The target is an SCP2 domain-containing protein from Actinomycetota, possibly just one domain of it: MNDTRTIQFRVVMAKNDERVDGPDDADTVATIAKADAAMDPTVAFMRGKLKITGPTGPLFDALSSGRAAEVIARLLAG

The starting binder is an antibody Fv with a heavy and a light chain: VH: EVQLVESGGGLVQPGGSLRLSCAASGFTISDYNIHWVRQAPGKGLEWVGALLPLGRKLYNSNLKSRFTISRDTSKNTVYLQMNSLRAEDTAVYYCARTPDNPELLHFAYWGQGTLVTVSS VL: DIQMTQSPSSLSASVGDRVTITCRASESISKYLSWYQQKPGKAPKLLIYNADNLESGVPSRFSGSGSGTDFTLTISSLQPEDFATYYCKQEHSPESTFGQGTKVEIK

Here is the predicted structure of the unmutated complex.
């Protein structure tokens, strides 16, 4: 049984400047500041730097699969 | 005052199972990274796994299939379920917590440990 | 997984000696390294975090240095209570790893 819940990632580059991947109506939103975005996202989560709203499952799946790292790296690179 | 107390160690035969407890006081376990670390007799320290806020679990990749971490927030207790135990799992098992500052991941608080002996 | 190699594995020293223990990481861990002291039958005790920050209550004769792959713990003047085993640990990756330990014994 697949989880159909969606996730949006945000990298905050500056005040009022965010780079975003995923639907604006996503069930889960994960947010990280530019300064922390090169860090392993699991370590960022452990350090309280990767913030989450909504259900945890989509984020934890993305961390385990490596998708979170790929998306955040792409957003950081621009 | 922050305290961690491990329990549930004992003698178990190879292939058996055992559940260890880490009872926490002075803080709420769901707010912190809680780690399990083991030490075989006369040997060094080995990281076993962690329970992170929001229920995220991490495991030593060599142990993942046999060990699982869980919690009971009503008892403020973290558990380590160990299955298919082997002689090399004989060790003192510690739980540890990171500091109050969430940005820091070193182990500031440790329990006293509980001994698991896997022997025929 | 990041391997941590301590040197030496053991040493003998006298009270008053300067003791240096090294820890080498298999890849850069920035400054995300902590040092622990462990006496027989006891849990480890934190000494140093972020490579060079002294934990509150730890005597000032302990110091740490390094970044990247090479790290050092120094005891400037060894005291009787310092005979113990010392471990480094990296927390740069999700799976923490410890060095194999350095036993400091009375000469």
């Amino acid at each position: 049984m697949n989880d159909t819940r969606t996730i949006q990632f945000r990298v905050v580059m500056a005040k009022n400047d965010e780079r975003v991947d995923g639907p604006d109506d996503a069930d889960t939103v994960a947010t990280i500041a530019k300064a922390d975005a090169a860090m392993d996202p699991t370590v960022a989560f452990m350090r309280g730097k990767l913030k989450i709203t909504g259900p945890t499952g989509p984020l934890f799946d993305a961390l385990s699969s490596g998708r979170a790292a790929e998306v955040i790296a792409r957003l950081l690179a621009g | 005052e922050v305290q961690l107390v491990e329990s549930g160690g004992g003698l178990v035969q190879p292939g058996g199972s055992l559940r260890l407890s880490c009872a926490a006081s002075g803080f709420t376990i769901s707010d912190y990274n809680i780690h399990w670390v083991r030490q075989a007799p006369g040997k060094g320290l080995e990281w076993v796994g962690a329970l992170l806020p929001l229920g995220r679990k991490l495991y030593n990749s060599n142990l993942k299939s046999r060990f699982t971490i869980s919690r009971d927030t009503s008892k403020n207790t973290v558990y380590l379920q160990m299955n298919s135990l082997r002689a090399e799992d004989t060790a003192v098992y510690y739980c540890a917590r990171t500091p109050d500052n969430p940005e820091l991941l070193h182990f500031a608080y440790w329990g006293q440990g509980t001994l698991v002996t896997v022997s025929s | 997984d990041i391997q941590m190699t301590q040197s030496p594995s053991s040493l003998s020293a006298s009270v008053g000696d300067r003791v240096t223990i090294t820890c080498r990481a298999s890849e850069s861990i920035s400054k995300y390294l902590s040092w622990y002291q462990q006496k027989p039958g006891k849990a480890p005790k934190l000494l140093i975090y972020n490579a060079d920050n002294l934990e509150s209550g730890v005597p000032s004769r302990f110091s740490g240095s390094g970044s990247g792959t090479d790290f050092t713990l120094t005891i400037s003047s060894l005291q009787p209570e310092d005979f113990a085993t010392y471990y480094c640990k990296q927390e740069h990756s999700p799976e923490s790893t410890f060095g194999q330990g350095t036993k400091v014994e009375i000469k």

Numbering runs sequentially along each chain. Binder residues are marked heavy or light, and all others belong to the target. Every structure and outcome here is a computer prediction, not a measurement.

The site centres on a helical stretch bearing Thr42, Val43, Phe45, Met46 and Arg47, flanked by loop residues Asp40 and Lys49, with Thr56, Phe60 and Leu63 on a nearby helical surface. At the start, heavy Leu52, Leu54, Arg56 and Leu58 of CDR-H2 cover the hydrophobic region around Phe45 and Met46, while heavy Asn33 hydrogen-bonds to the Met46 backbone. Heavy Glu103 and Leu105, with light Tyr32 and Glu91, surround Arg47, and light Pro94 lies by Asp40.

Each trial is compared with the template, the best design so far.

## Trial 1: light 96

The binder is altered by changing light Ser96 to Gln, and its predicted grip tightens greatly. The serine, in CDR-L3, has no steady target contact, while the longer glutamine just reaches Met46. Light Glu91 loses its backbone hydrogen bond with Arg47. These contacts do not explain so large a gain. The variant becomes the template.

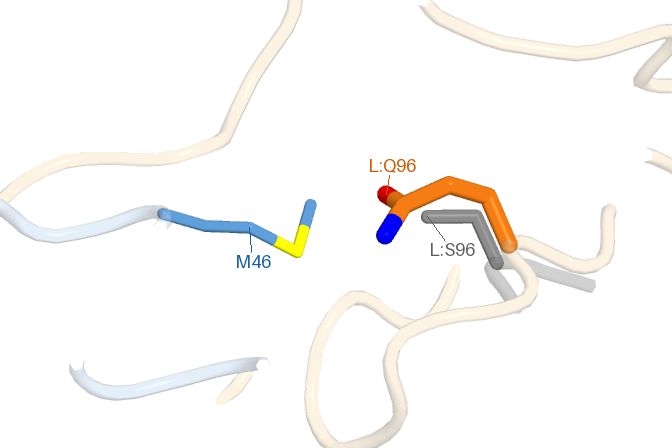
Light Ser96 to Gln beside Met46, with the old side chain gray, the new one orange and target residues blue. Here and below, any dashes link polar atoms that lie close in one sampled model; the text follows the consensus of the predictions, so the two can differ.

## Trial 2: heavy 102

For heavy Pro102 to Glu, the predicted call is worse. This CDR-H3 proline only grazes Met46, Arg47 and Gly48. Glutamate rests against Gly48 and forms a salt bridge with Lys51, and the light Glu91 bond returns, though heavy Arg56 loses a hydrogen bond to the Phe60 backbone. An exposed salt bridge often earns little, and proline may be valuable for stiffening the loop. The template stays.

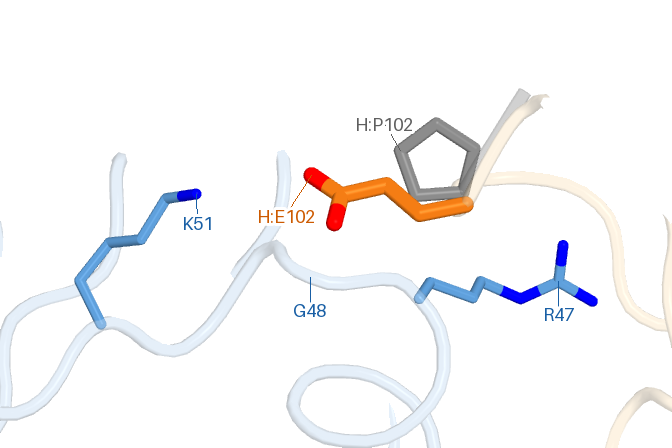
Heavy Pro102 to Glu, with Arg47, Gly48 and Lys51.

## Trial 3: heavy 56 and 104

The form with heavy Arg56 to Ser and heavy Leu104 to Phe is predicted to perform far worse than the template. Arginine lies across Phe45, Phe60 and Leu63 and hydrogen-bonds to Ser64 and the Phe60 backbone. Serine keeps only a contact with Phe60. At heavy 104, either side chain merely brushes Arg47. Lost hydrophobic cover is a plausible cause, but the two substitutions cannot be separated, and both are dropped.

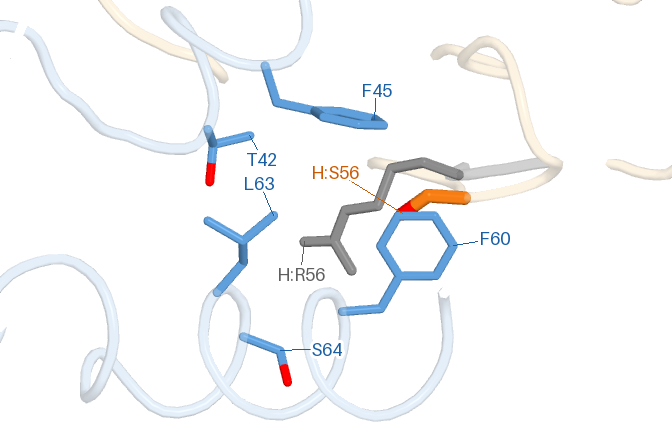
Heavy Arg56 to Ser, with Phe45, Phe60, Leu63 and Ser64.

## Trial 4: light 94

Changing light Pro94 to Asp greatly loosens the predicted grip. Proline sits against Asp40, Thr42 and Val43, whereas the variant cannot be placed reliably on the target. A negative charge beside Asp40 would probably be repelled, and CDR-L3 also gives up a rigid, nonpolar ring. Proline is retained.

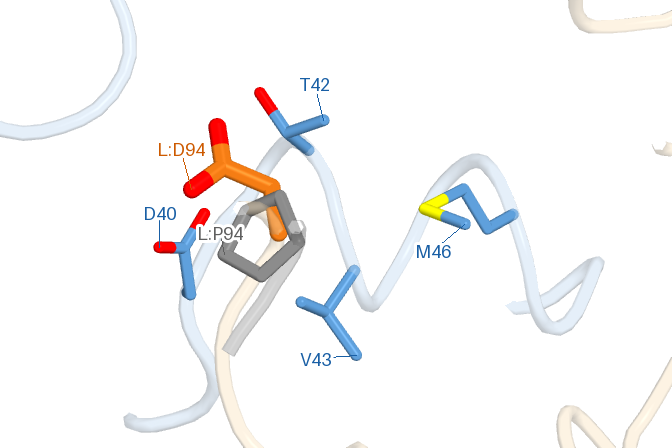
Light Pro94 to Asp, with Asp40, Thr42, Val43 and Met46.

## Trial 5: heavy 103 and light 91

For heavy Glu103 to Asp together with light Glu91 to Tyr, the computed call is worse. Heavy Glu103 makes a salt bridge with Lys49 and a backbone hydrogen bond with Arg47. The shorter aspartate makes neither and only skims Val43. At light 91, a faint contact with Arg47 gives way to one with Thr42. The changed partners suggest that the binder has shifted, though either substitution could be responsible. Neither is kept.

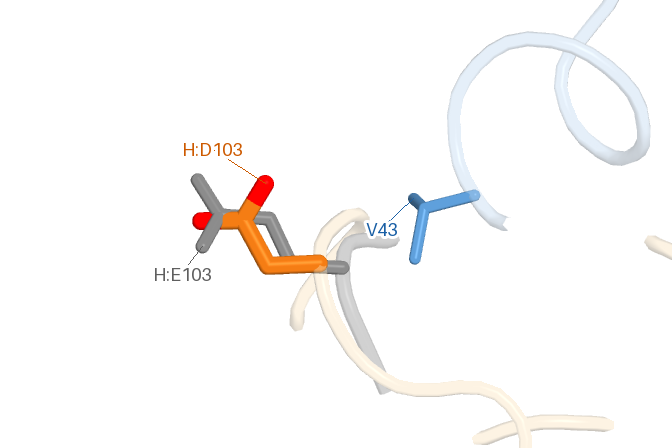
Heavy Glu103 to Asp near Val43, with the old binder laid onto the new pose.

## Trial 6: heavy 56

The heavy Arg56 to Asp form is predicted to perform about on a par with the template. Aspartate gives up Phe45, Leu63 and Ser64, but still meets Phe60 and hydrogen-bonds to Thr56. Heavy Leu52 gains Phe60 and the light Glu91 bond returns, while heavy Asn33 loses its bond to Met46 and heavy Leu54 leaves Phe45. Gains and losses apparently cancel, so a positive charge seems dispensable here. The template is unchanged.

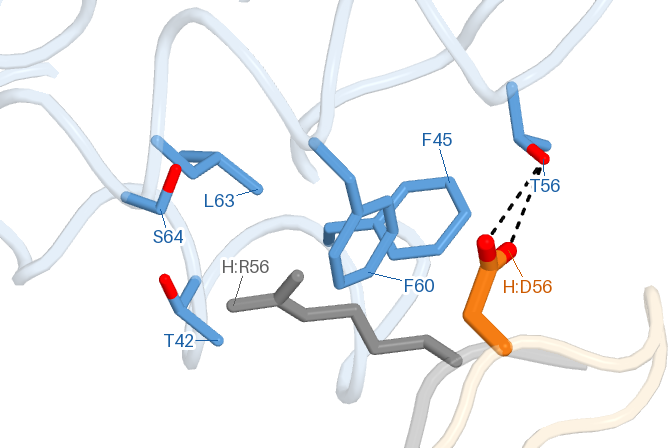
Heavy Arg56 to Asp, with Phe45, Thr56, Phe60, Leu63 and Ser64.

## Trial 7: heavy 54

With heavy Leu54 changed to Phe, the modelled grip loosens. Leucine contacts Phe45 and Thr56, and phenylalanine keeps both while adding Phe60. The contacts alone do not account for the decline. Perhaps the broad, rigid ring fits less comfortably, since touching more residues need not mean fitting them better. Leucine stays.

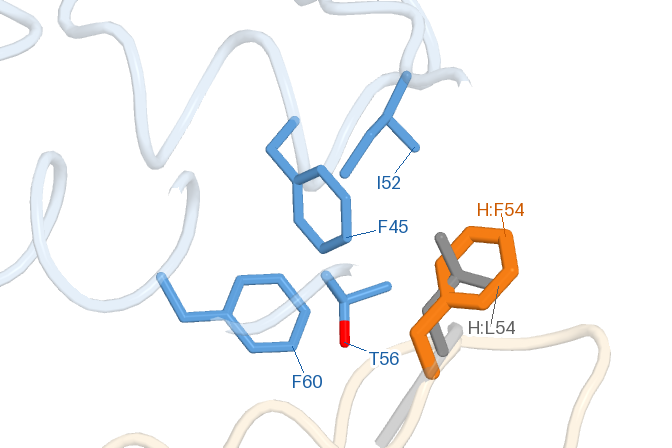
Heavy Leu54 to Phe, with Phe45, Thr56 and Phe60.

## Trial 8: heavy 103

For heavy Glu103 to Tyr, the predicted call is far worse. Glutamate engages Arg47 and Lys49, but with tyrosine no dependable binding arrangement emerges. A bulky, neutral ring cannot replace the salt bridge. Taken with trial 5, this suggests that both the charge and the reach of glutamate matter, and it remains in place.

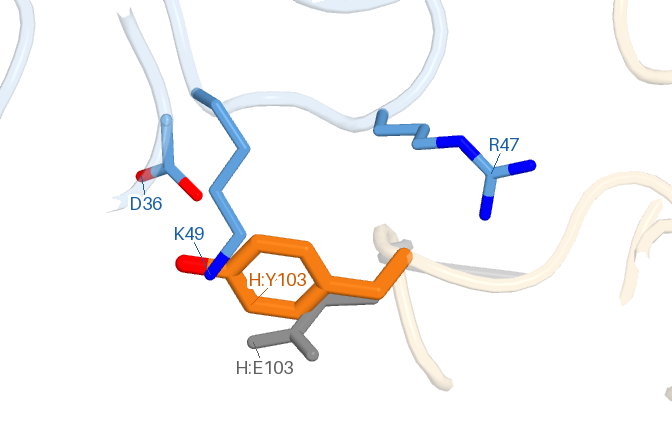
Heavy Glu103 to Tyr near Asp36, Arg47 and Lys49, with the variant laid onto the earlier design's pose.

## Trial 9: heavy 56 and light 31

The form with heavy Arg56 to Leu and light Lys31 to Ile is predicted to perform better than the template. Leucine sheds arginine's hydrogen bonds and its Leu63 contact but stays against Phe45 and Phe60. Light 31, in CDR-L1, has no lasting target contact before or after. Light Glu91 regains its bond with Arg47, though it also does so in several unsuccessful variants. A nonpolar side chain should suit the two aromatic rings, yet neither substitution is tested alone, so the credit is shared. Both enter the template.

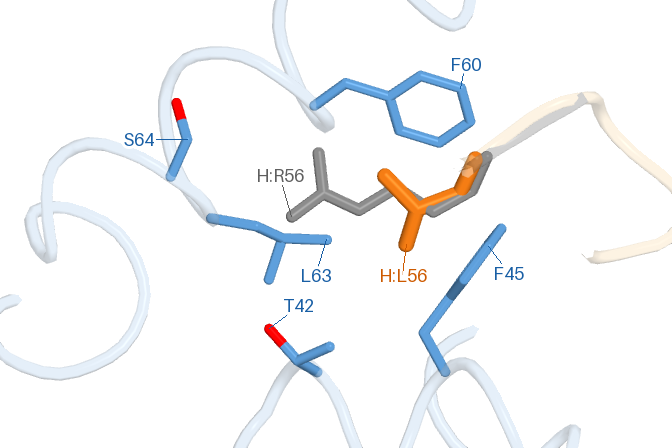
Heavy Arg56 to Leu, with Phe45, Phe60, Leu63 and Ser64.

## Trial 10: heavy 105

Changing heavy Leu105 to Trp loosens the predicted grip greatly. Leucine nestles against Met46 and Arg47, whereas tryptophan holds only Met46. Two hydrogen bonds also disappear, heavy Asn33 with Met46 and heavy Glu103 with Arg47. The large ring probably pushes the neighbouring loops off the helix. The substitution is discarded.

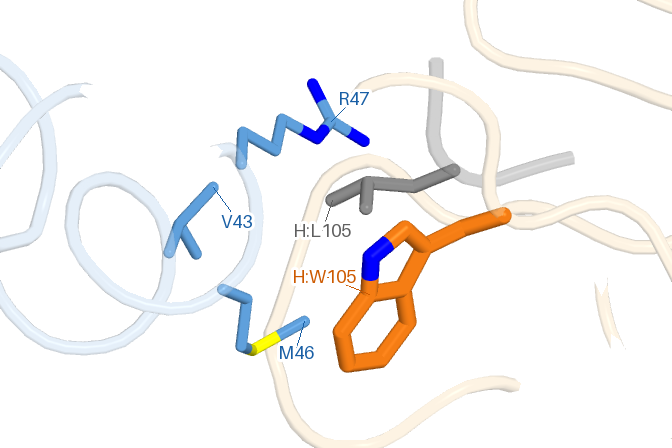
Heavy Leu105 to Trp, with Val43, Met46 and Arg47.

## Trial 11: heavy 52

For heavy Leu52 to Ile, the computed call is better. Both side chains lie against Phe45 and Met46, so the partners offer no explanation. Isoleucine has the same size but branches closer to the backbone, which may give a snugger fit or steady CDR-H2. It joins the template.

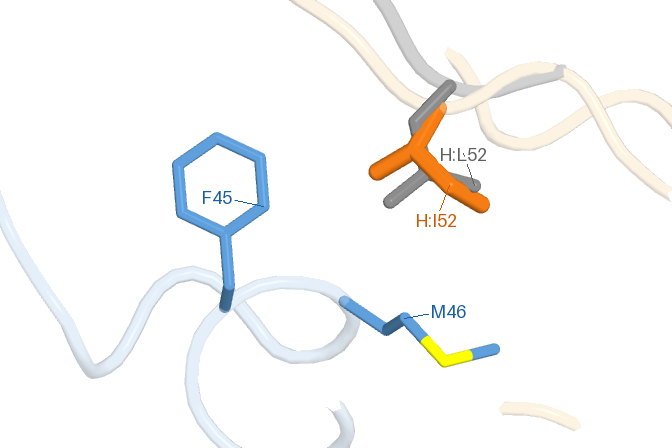
Heavy Leu52 to Ile, with Phe45 and Met46.

## Trial 12: heavy 52 and 56

The form with heavy Ile52 to Leu and heavy Leu56 to Phe is predicted to perform worse than the template. Heavy 52 keeps its partners. The new phenylalanine retains Phe60 and reaches Thr42 and Leu63, but leaves Phe45, while heavy Leu54 picks up Thr56. Undoing trial 11 could by itself explain the decline, so the ring's own effect is uncertain. Neither change is adopted.

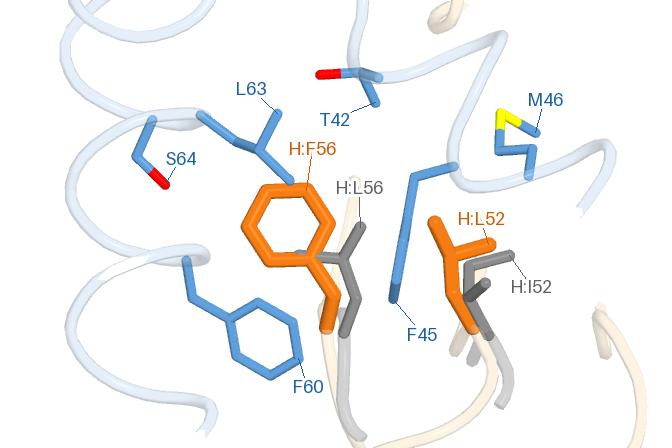
Heavy Ile52 to Leu and heavy Leu56 to Phe, with Thr42, Phe45, Met46, Phe60 and Leu63.

## Trial 13: heavy 52 and 54

The binder is altered by heavy Ile52 to Thr and heavy Leu54 to Thr, and its modelled grip becomes much looser. Heavy Thr52 keeps Met46 but loses Phe45, heavy Thr54 still meets Phe45, and the heavy Asn33 bond to Met46 breaks. Threonine branches like isoleucine but is smaller and polar, so the pair probably covers this oily surface poorly. Their separate costs are unknown, and the template stands.

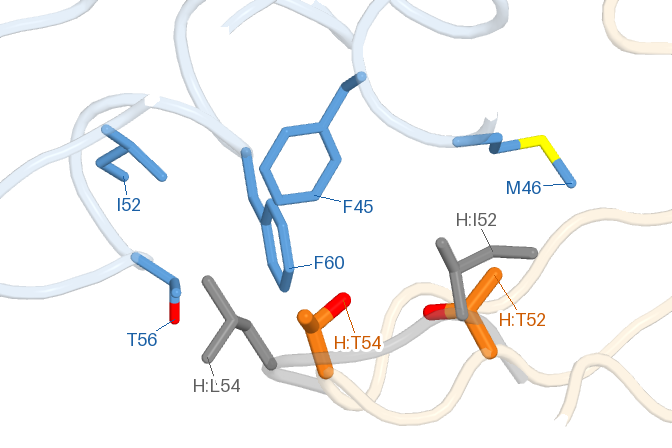
Heavy Ile52 to Thr and heavy Leu54 to Thr, with Phe45, Met46, Thr56 and Phe60.

## Trial 14: heavy 54

For heavy Leu54 to Ala, the predicted call is far worse. Leucine presses against Phe45, while alanine's methyl group only brushes Phe45, Thr56 and Phe60, presumably leaving a gap. Since phenylalanine also does worse, this position appears to need a nonpolar side chain of intermediate size. Leucine is kept.

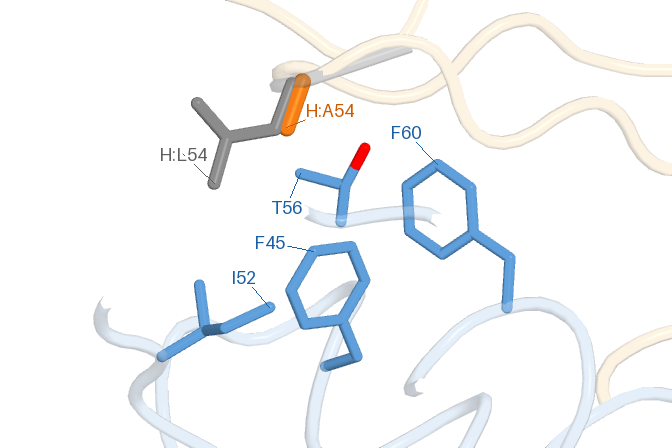
Heavy Leu54 to Ala, with Phe45, Thr56 and Phe60.

## Trial 15: heavy 102 and 105

The form with heavy Pro102 to Ala and heavy Leu105 to Phe is predicted to perform worse than the template. Alanine, like proline, only grazes Met46 and Arg47. Phenylalanine keeps leucine's contacts with both and adds Val43, but heavy Asn33 loses its bond to Met46 and heavy Leu58 leaves Thr42. This echoes the apparent crowding by tryptophan, although a more flexible loop could also contribute. Both substitutions are dropped.

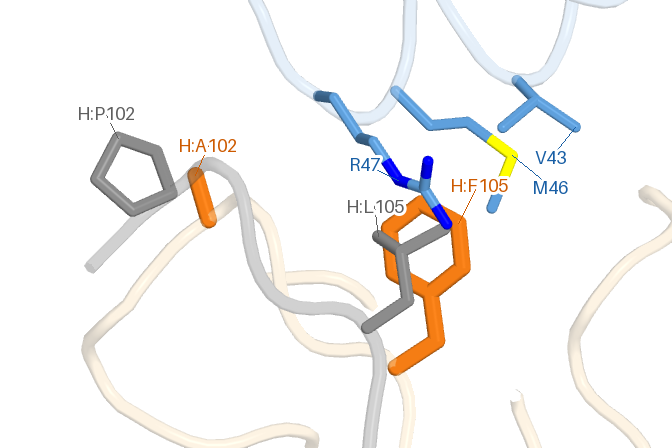
Heavy Pro102 to Ala and heavy Leu105 to Phe, with Val43, Met46 and Arg47.

## What this target wants

The best design is the one from trial 11: VH: EVQLVESGGGLVQPGGSLRLSCAASGFTISDYNIHWVRQAPGKGLEWVGALIPLGLKLYNSNLKSRFTISRDTSKNTVYLQMNSLRAEDTAVYYCARTPDNPELLHFAYWGQGTLVTVSS VL: DIQMTQSPSSLSASVGDRVTITCRASESISIYLSWYQQKPGKAPKLLIYNADNLESGVPSRFSGSGSGTDFTLTISSLQPEDFATYYCKQEHSPEQTFGQGTKVEIK

It carries heavy Leu52 to Ile, heavy Arg56 to Leu, light Lys31 to Ile and light Ser96 to Gln. Its interface is modelled with confidence, and it is predicted to bind far better than the starting design.

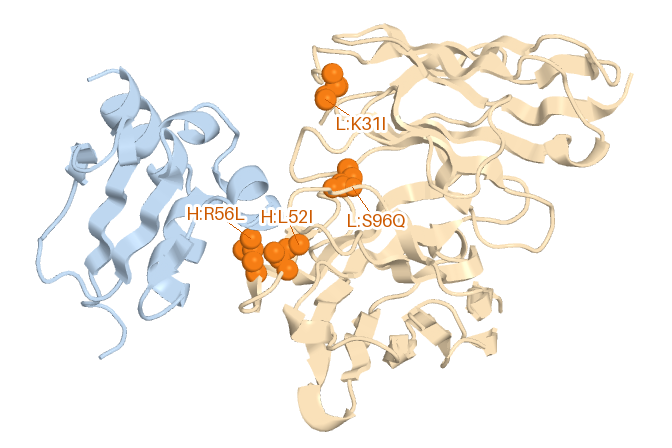
The final complex, with the target pale blue, the binder pale orange and side chains that differ from the start as orange spheres.

The predictions favor medium-sized aliphatic side chains over Phe45, Met46 and Phe60: isoleucine at heavy 52 and leucine at heavy 54 and 105. Leucine also appears to suit heavy 56, though it arrives together with light Ile31. Around this core, they favor heavy Glu103 paired with Lys49, proline at heavy 102 and light 94, and glutamine at light 96, whose large benefit remains unexplained. Heavy Asn33, heavy Leu58, light Tyr32 and light Glu91 complete the interface, but none is tested alone.

The predictions argue against aromatic bulk at heavy 54, 103 and 105, against shrinking heavy 54 or making heavy 52 and 54 polar together, and against an acid at light 94 beside Asp40. On this surface, they reward a close fit more than added contacts.